# Side-chain replacements in a minibinder for a DUF2634 domain-containing protein

Target sequence: MANITVLALDPQTGDLCFDANGMLMLREDAEAIAQNVRNNLLTWKGEFPLNTDHGTDWERVVQQPRSEAVDEADSVVRSSIFQEPYVQEISSLSMTADGRALGVEFSGVLYNGETIRVEVNTGG

Starting binder, 87 residues: SLLWLAGGNGLNAVARPRDGDRQVVVLEARVDKDEDEVRRFIRYLRFVFDNLKRNPRLKNKDVSYEVEYDDENKTVTVRLTLVKKAQ

The two are predicted to dock like this:
Amino acid sequence: MANITVLALDPQTGDLCFDANGMLMLREDAEAIAQNVRNNLLTWKGEFPLNTDHGTDWERVVQQPRSEAVDEADSVVRSSIFQEPYVQEISSLSMTADGRALGVEFSGVLYNGETIRVEVNTGG
Amino acid sequence: SLLWLAGGNGLNAVARPRDGDRQVVVLEARVDKDEDEVRRFIRYLRFVFDNLKRNPRLKNKDVSYEVEYDDENKTVTVRLTLVKKAQ
């Protein structure tokens, strides 16, 4: 598995993170992949103008009746997680309705054997 | 929202040797739009990065950027350079 580096984002604010010298903070490898999955889940498909396939098809979820929304969300969330090519398998995936949003908890195994965990509220 | 600036769209940030005073970050994204649409969005990216230069967290840095579009490979590249101001 190749080394992966991305800009670090604050998971609470979505803002760029800076180190003690005021330079841009980076995340690497498992932390980078976890951030990428989090970003995929928080991005509505179509929201990124340069690549409209990027993100999660939340529009498809909100079109469903409430009784079917969680099942549809399961499908689109799994597809979104696997947009990240370094995720080998999903160890657990749990979704909880939270008002108009879904809480998503995901754990997975990367191709290098490391594990990641991601929590987000989105979808609604 | 700046989520797509640090996204996992196959983006690679290439770490450059850092001399304490200088950082270079290269961001790359694959695109699925035609050249005219991409270049219109690049004008928006320039606006976004111009606003980043005014971020209070960067007041002691000189921030520059270059945006490149390779239509043959359908790739947009942004090169950010941060240089600590002399004080």
């Amino acid at each position: 598995m190749a080394n992966i580096t991305v800009l670090a984002l604050d998971p609470q604010t979505g803002d760029l993170c800076f180190d003690a010298n005021g330079m841009l903070m980076l995340r690497e490898d498992a932390e980078a992949i976890a951030q990428n999955v989090r970003n995929n889940l928080l991005t509505w498909k179509g929201e990124f103008p340069l690549n409209t396939d990027h993100g999660t098809d939340w529009e498809r979820v909100v079109q469903q009746p409430r009784s079917e929304a969680v099942d549809e969300a399961d499908s689109v969330v799994r597809s979104s997680i696997f947009q990240e090519p370094y995720v080998q398998e999903i160890s657990s995936l749990s979704m909880t309705a939270d008002g108009r949003a879904l809480g998503v908890e995901f754990s997975g195994v990367l191709y290098n054997g490391e594990t990641i965990r991601v929590e987000v509220n989105t979808g609604g | 929202s700046l989520l797509w600036l640090a996204g996992g769209n196959g983006l690679n940030a290439v770490a450059r040797p850092r001399d304490g005073d200088r950082q270079v970050v290269v961001l790359e994204a694959r695109v699925d739009k035609d050249e005219d649409e991409v270049r219109r969005f690049i004008r928006y990216l320039r606006f976004v990065f111009d606003n980043l230069k005014r971020n209070p967290r960067l007041k002691n840095k000189d921030v520059s950027y270059e945006v490149e579009y390779d239509d043959e490979n359908k790739t947009v590249t942004v090169r950010l350079t941060l240089v600590k101001k002399a004080q």

The target's site combined an exposed strand (T5, V6, L7), a hydrophobic patch (L16, F18, M23, L24), a helix bearing N36 and N39, and a loop with E47, F48, L50 and N51. Every structure and binding outcome described here was computed, not measured. Each mutant was made from the best design so far, the baseline, and compared with it.

## A13V/N55H

The modelled interaction got stronger with A13V/N55H, which became the baseline. In the binder's first strand, V13 kept alanine's backbone hydrogen bond to target T5 and extended its side-chain contact from V6 to T5 and L7. In a binder loop, H55 reached target F18, where asparagine had made no steady contact. Either added surface could explain the gain.

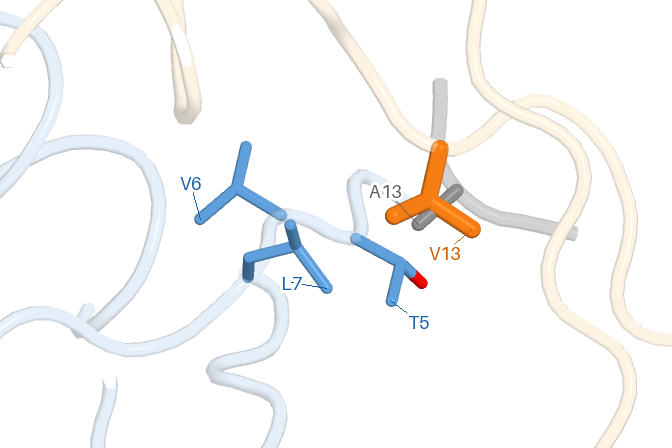
A13V beside target T5, V6 and L7, with the old side chain gray, the new one orange and target residues blue. Each close-up shows one of several predicted models, with close polar atoms joined by dashes; the description keeps to bonds found in a majority of the models.

## R30L

R30L left predicted binding about the same and was not kept. Both arginine and leucine at this second-strand position only grazed target L50 and N51, so the charge probably mattered little.

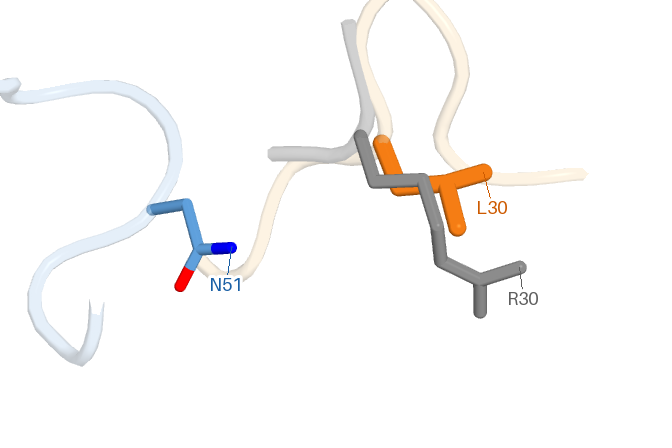
R30L near target N51.

## Q23N/F41L

Q23N/F41L was expected to hurt and was dropped. Binder Q23, in the second strand, had lain against target M23 and L24 and hydrogen-bonded to the L24 backbone; the shorter asparagine merely brushed M23. In the second helix, phenylalanine had covered target F48, P49 and L50, whereas leucine reached only L50. The binder also shifted, and either shortening may have contributed.

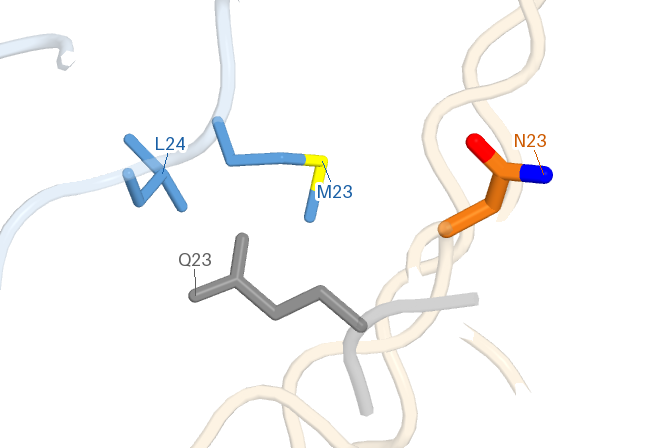
Q23N beside target M23 and L24.

## L3Q/R30F

The prediction hardly moved for L3Q/R30F, so the baseline stood. Near the binder's N-terminus, Q3 stayed against target N39 and traded leucine's contact with L42 for hydrogen bonds to N39 and T43, perhaps an even exchange. F30 found no steady partner.

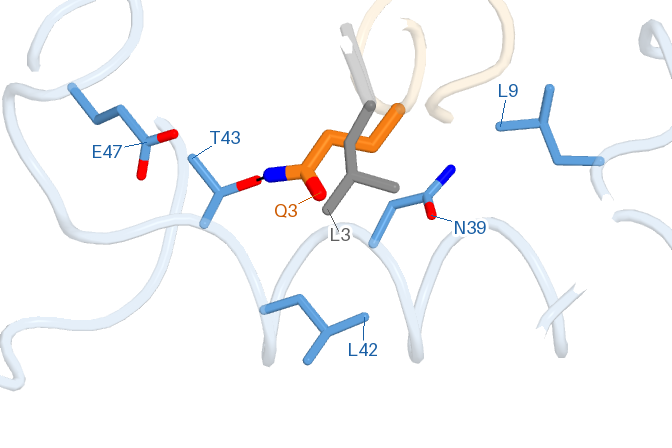
L3Q among target L9, N39, L42, T43 and E47.

## W4Y

W4Y had a positive predicted effect and was carried forward. Tryptophan in the binder's first helix had rested on target F48. Tyrosine kept that contact, added T43 and E47, and hydrogen-bonded to E47, while its backbone bonded to H54. The binder settled differently, bringing its L2 against target L9 and L16. A ring with a hydroxyl appeared to suit this mixed aromatic and acidic surface.

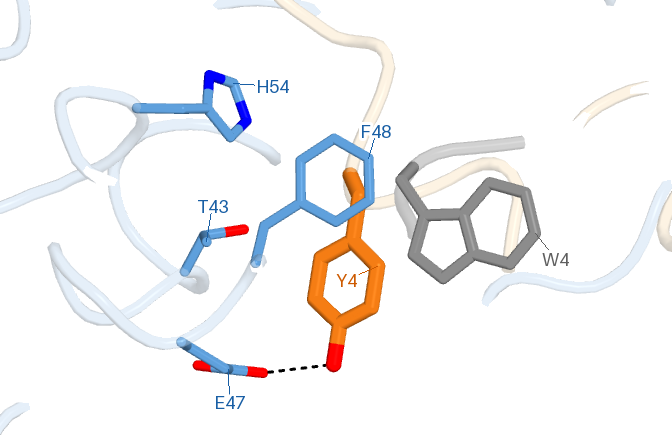
W4Y with target T43, E47, F48 and H54.

## N9T/L52V

With N9T/L52V the modelled interaction strengthened, giving a new baseline. First-helix position 9 gave up a hydrogen bond to target N51 and met F48 instead, plausibly through threonine's methyl group. In the second helix, V52 touched target L16 as leucine had. Binder K61, L82 and K84 also gained contact with target M23. Neither replacement was tested alone.

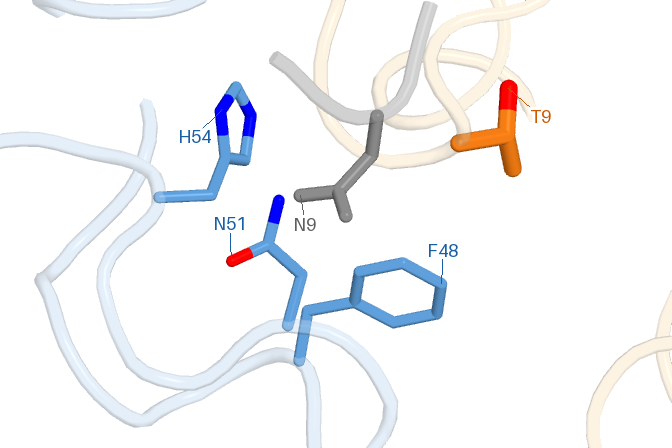
N9T near target F48, N51 and H54.

## L3N/V13T

The predicted effect of L3N/V13T was strongly negative, and it was discarded. Binder V13 had paired with the backbone of target T5 and contacted T5, V6 and L26; threonine held none of these. Although similar in shape, it may have been too polar for that surface. Binder N3 retained only a glancing contact with target N39, and the repositioned binder lost its Y4 hydrogen bond to target E47.

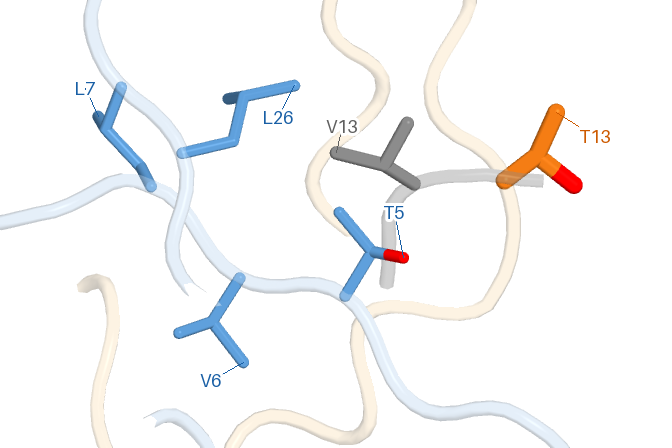
V13T beside target T5, V6, L7 and L26.

## L11N/V13H/K61M/L82W

L11N/V13H/K61M/L82W was expected to hurt badly and was rejected. The binder could not be placed reliably, leaving no new contacts to interpret. In the baseline, loop residue L11 had skimmed target V6, V13 had paired with the target strand, loop residue K61 had met target G22 and M23, and fourth-strand L82 had covered M23 and L24. Losing valine again was one possible cause among several.

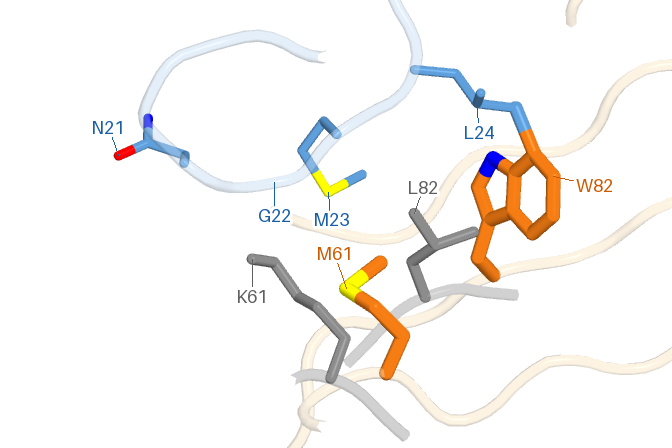
K61M and L82W with target N21, G22, M23 and L24.

## G8E

G8E weakened the modelled interaction and was not retained. Glycine in the binder's first helix had made a backbone hydrogen bond to target N51. Glutamate lost it and scarcely reached target H54, while neighbouring binder T9 left target F48. The close backbone approach probably left little room for a side chain.

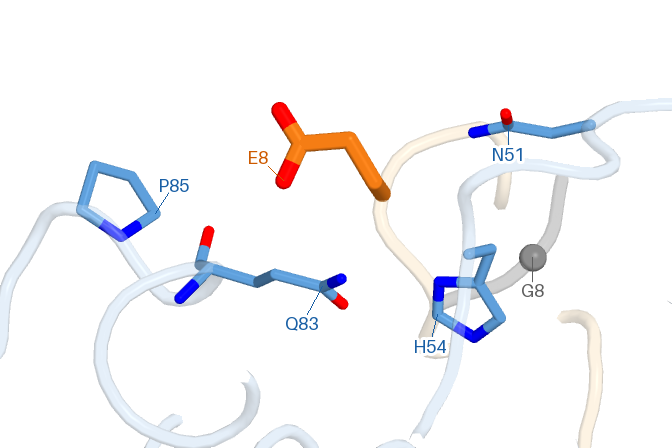
G8E near target N51, H54, Q83 and P85, with the old binder laid onto the new pose.

## N12Y/Y44R/R57H/K61Q

Predicted binding became much weaker with N12Y/Y44R/R57H/K61Q, and the baseline stayed. Second-helix Y44 had lain against target F48 and L50, which arginine failed to engage. First-strand Y12 reached target N36, where asparagine had skimmed I4, T5 and V6. In the binder's loop, H57 preserved contact with target F18, while Q61 lost M23 and moved its hydrogen bond from the G22 backbone to N21. The binder shifted too; the lost aromatic packing was a plausible but unisolated cause.

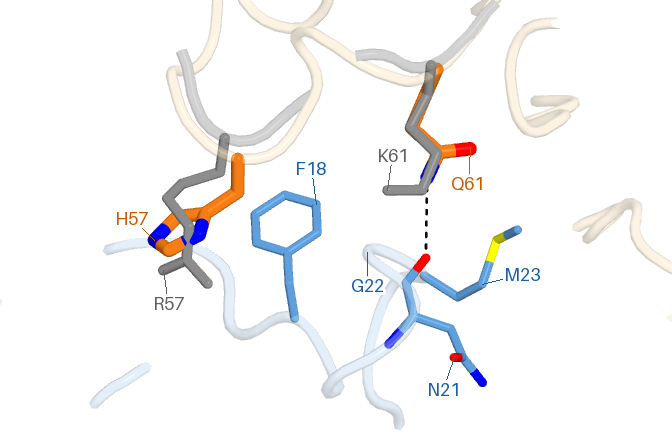
K61Q and R57H with target F18, N21, G22 and M23.

## L3M/L5Y

L3M/L5Y had a negative predicted effect and was set aside. Binder position 3 moved from target N39 to L16. In the first helix, L5 had only brushed target L7, whereas Y5 occupied F48. Binder Y4 lost both E47 and F48, suggesting that the new ring had displaced a better-placed one.

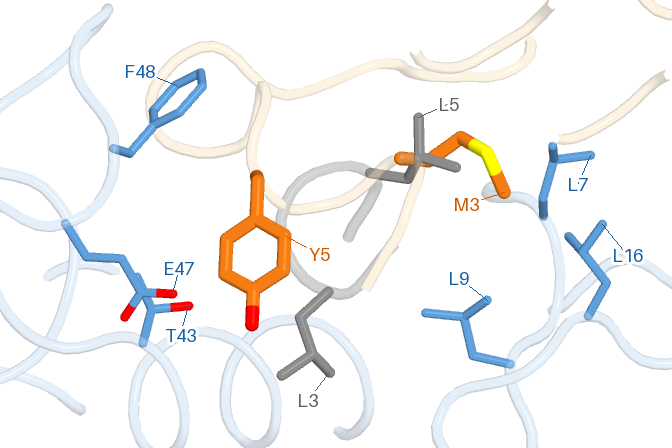
L3M and L5Y among target L7, L9, L16, T43, E47 and F48, with the old binder laid onto the new pose.

## L2F

L2F made no appreciable predicted difference and was not adopted. Leucine in the binder's N-terminal loop had touched target D15 and L16, while phenylalanine had no steady contact. The leucine contacts apparently contributed little.

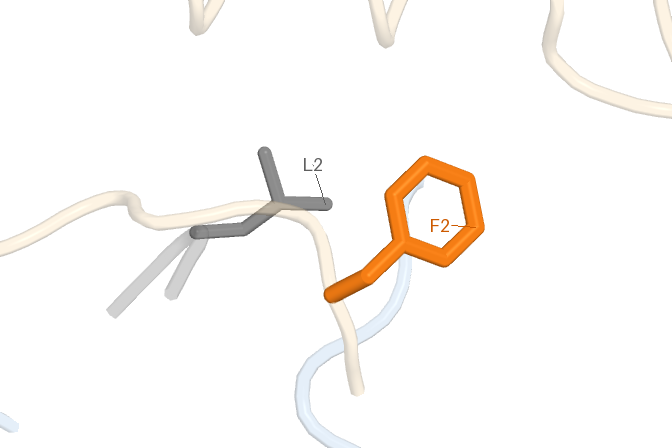
L2F with the old binder laid onto the new pose and no target residue close enough to draw.

## Y4H/G8R

The modelled interaction weakened sharply for Y4H/G8R, which was dropped. Binder H4 kept neither tyrosine's hydrogen bond to target E47 nor its contact with F48, perhaps because histidine has less reach. R8 lost glycine's backbone bond to target N51, as glutamate had, and only grazed F48. Both first-helix replacements may have contributed.

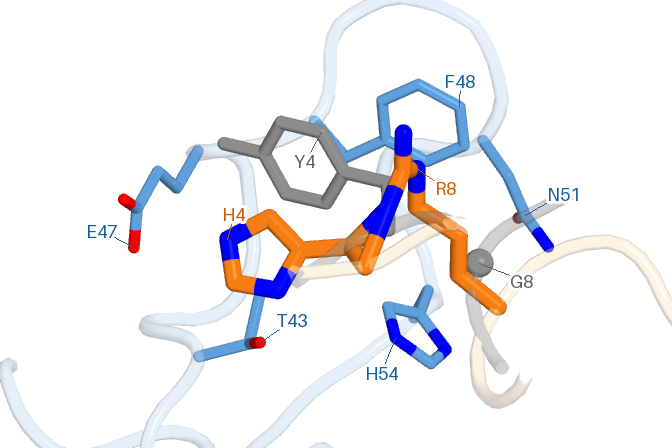
G8R and Y4H with target T43, E47, F48, N51 and H54.

## L82Y

L82Y was expected to hurt, leaving the baseline unchanged. Tyrosine preserved leucine's contacts with target M23 and L24 and added a hydrogen bond to the L24 backbone. However, binder Q23 lost its own bond to that backbone, and binder K84 left target M23. The bulky ring may have crowded its neighbours.

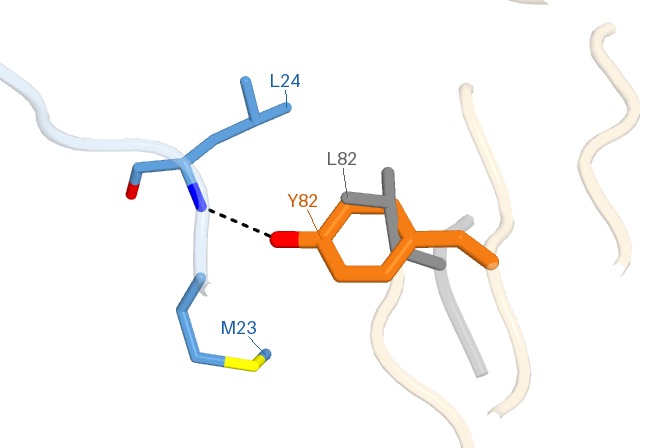
L82Y against target M23 and L24.

## R40K/L58M

R40K/L58M was neutral in the prediction and was not carried forward. Second-helix position 40 remained positively charged and only marginally near target L50. In a binder loop, M58 kept leucine's contact with target F18 and added L24. These conservative changes brought extra contact without evident benefit.

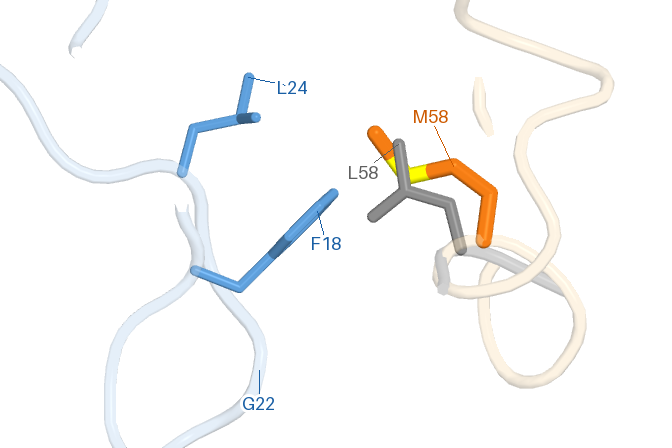
L58M beside target F18, G22 and L24.

## L2I/Q23W

Modelled binding was weaker with L2I/Q23W, so it was rejected. Binder I2 lost target D15 and L16, though the same loss had been harmless with L2F. Suspicion therefore fell on binder W23, which touched target M23 but lost glutamine's contact and hydrogen bond with L24. Binder L82 also left L24, consistent with crowding.

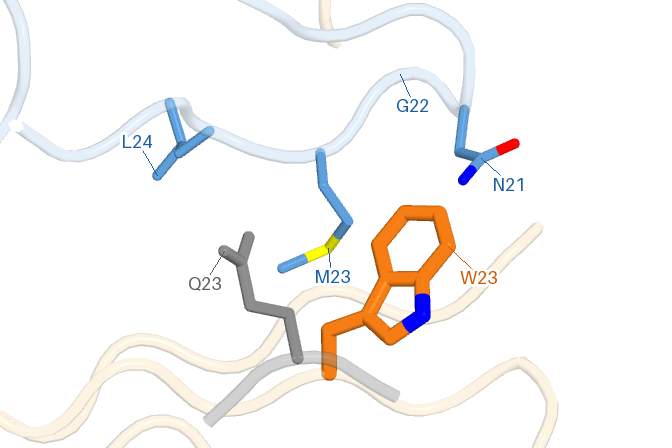
Q23W with target N21, G22, M23 and L24.

## R57M/K84V

R57M/K84V had a large negative predicted effect and was discarded. Both binder loop positions gained contacts: M57 added target D15 and L16 to F18, and V84 added L24 to M23. Yet the binder moved, separating its Y4 from target E47 and its V13 from target L26. Those losses may have outweighed the gains, though the contacts did not explain the movement.

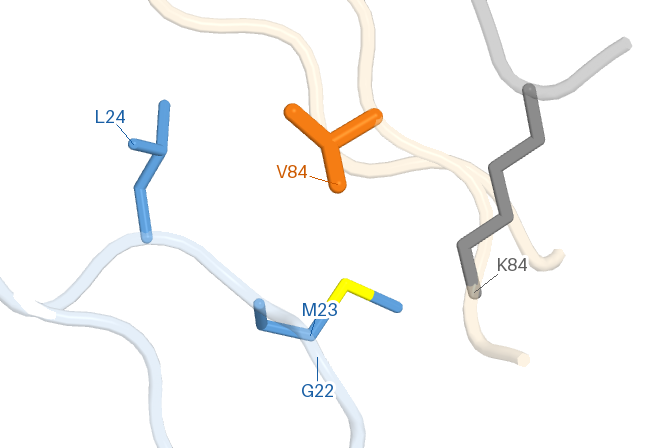
K84V near target G22, M23 and L24, with the old binder laid onto the new pose.

## L2F/L3R/A6S/L82Q

L2F/L3R/A6S/L82Q strengthened the modelled interaction and became the baseline. Binder R3 kept contact with target N39 and added a hydrogen bond to T43 and a salt bridge to E47. First-helix S6 exchanged alanine's contacts with target Q35 and N39 for V6 and a hydrogen bond to N36. Binder Q82 retained target M23 and L24 and bonded to the L24 backbone with less bulk than tyrosine. Binder F2, neutral alone earlier, now met target L9 and L16. The added polar pairings plausibly helped, but none was isolated.

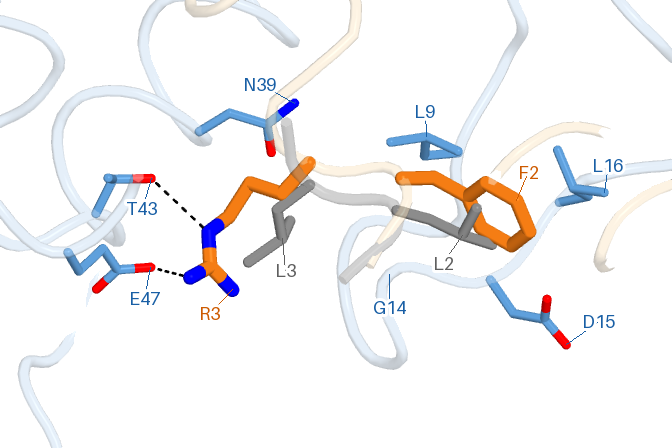
L3R and L2F among target L9, G14, D15, L16, N39, T43 and E47.

## The final design

The best design carried L2F/L3R/W4Y/A6S/N9T/A13V/L52V/N55H/L82Q. Its predicted binding was far stronger than that of the starting binder, and its interface was modelled with confidence.

Final sequence: SFRYLSGGTGLNVVARPRDGDRQVVVLEARVDKDEDEVRRFIRYLRFVFDNVKRHPRLKNKDVSYEVEYDDENKTVTVRLTQVKKAQ

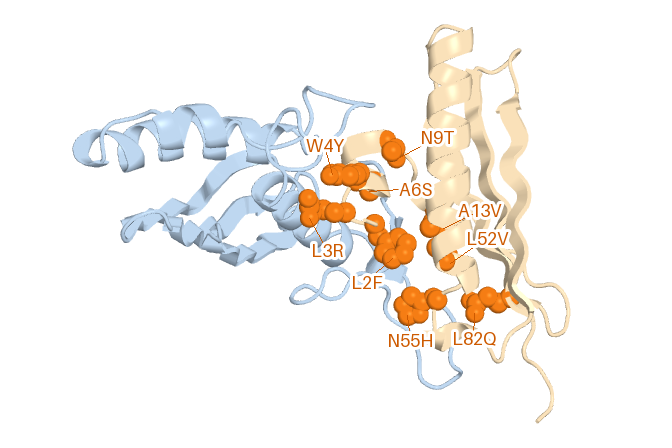
The final complex, with the target pale blue, the binder pale orange and side chains that differ from the start as orange spheres.

## What the predictions favored

Around target E47 and F48, the predictions favored tyrosine at binder position 4 for both packing and hydrogen bonding, and glycine at 8 for a backbone approach to N51. Single replacements supported both choices. Binder T9 and Y44 added nonpolar contact with F48, while R3 and S6 supplied polar partners for target E47, T43 and N36.

Along the target strand, binder position 13 was best served by valine, with its backbone paired to T5. The target's hydrophobic patch was covered by binder V52, H55, R57 and L58 around L16 and F18, and by Q23, Q82 and K84 around M23 and L24, where slender side chains seemed to fit.

The predictions argued against polar residues at binder position 13, charged side chains at 8, histidine at 4, bulky rings at 5, 23 or 82, and shortening Q23, although most of these were tested only in combination. Extra contacts tended not to help when they displaced existing ones.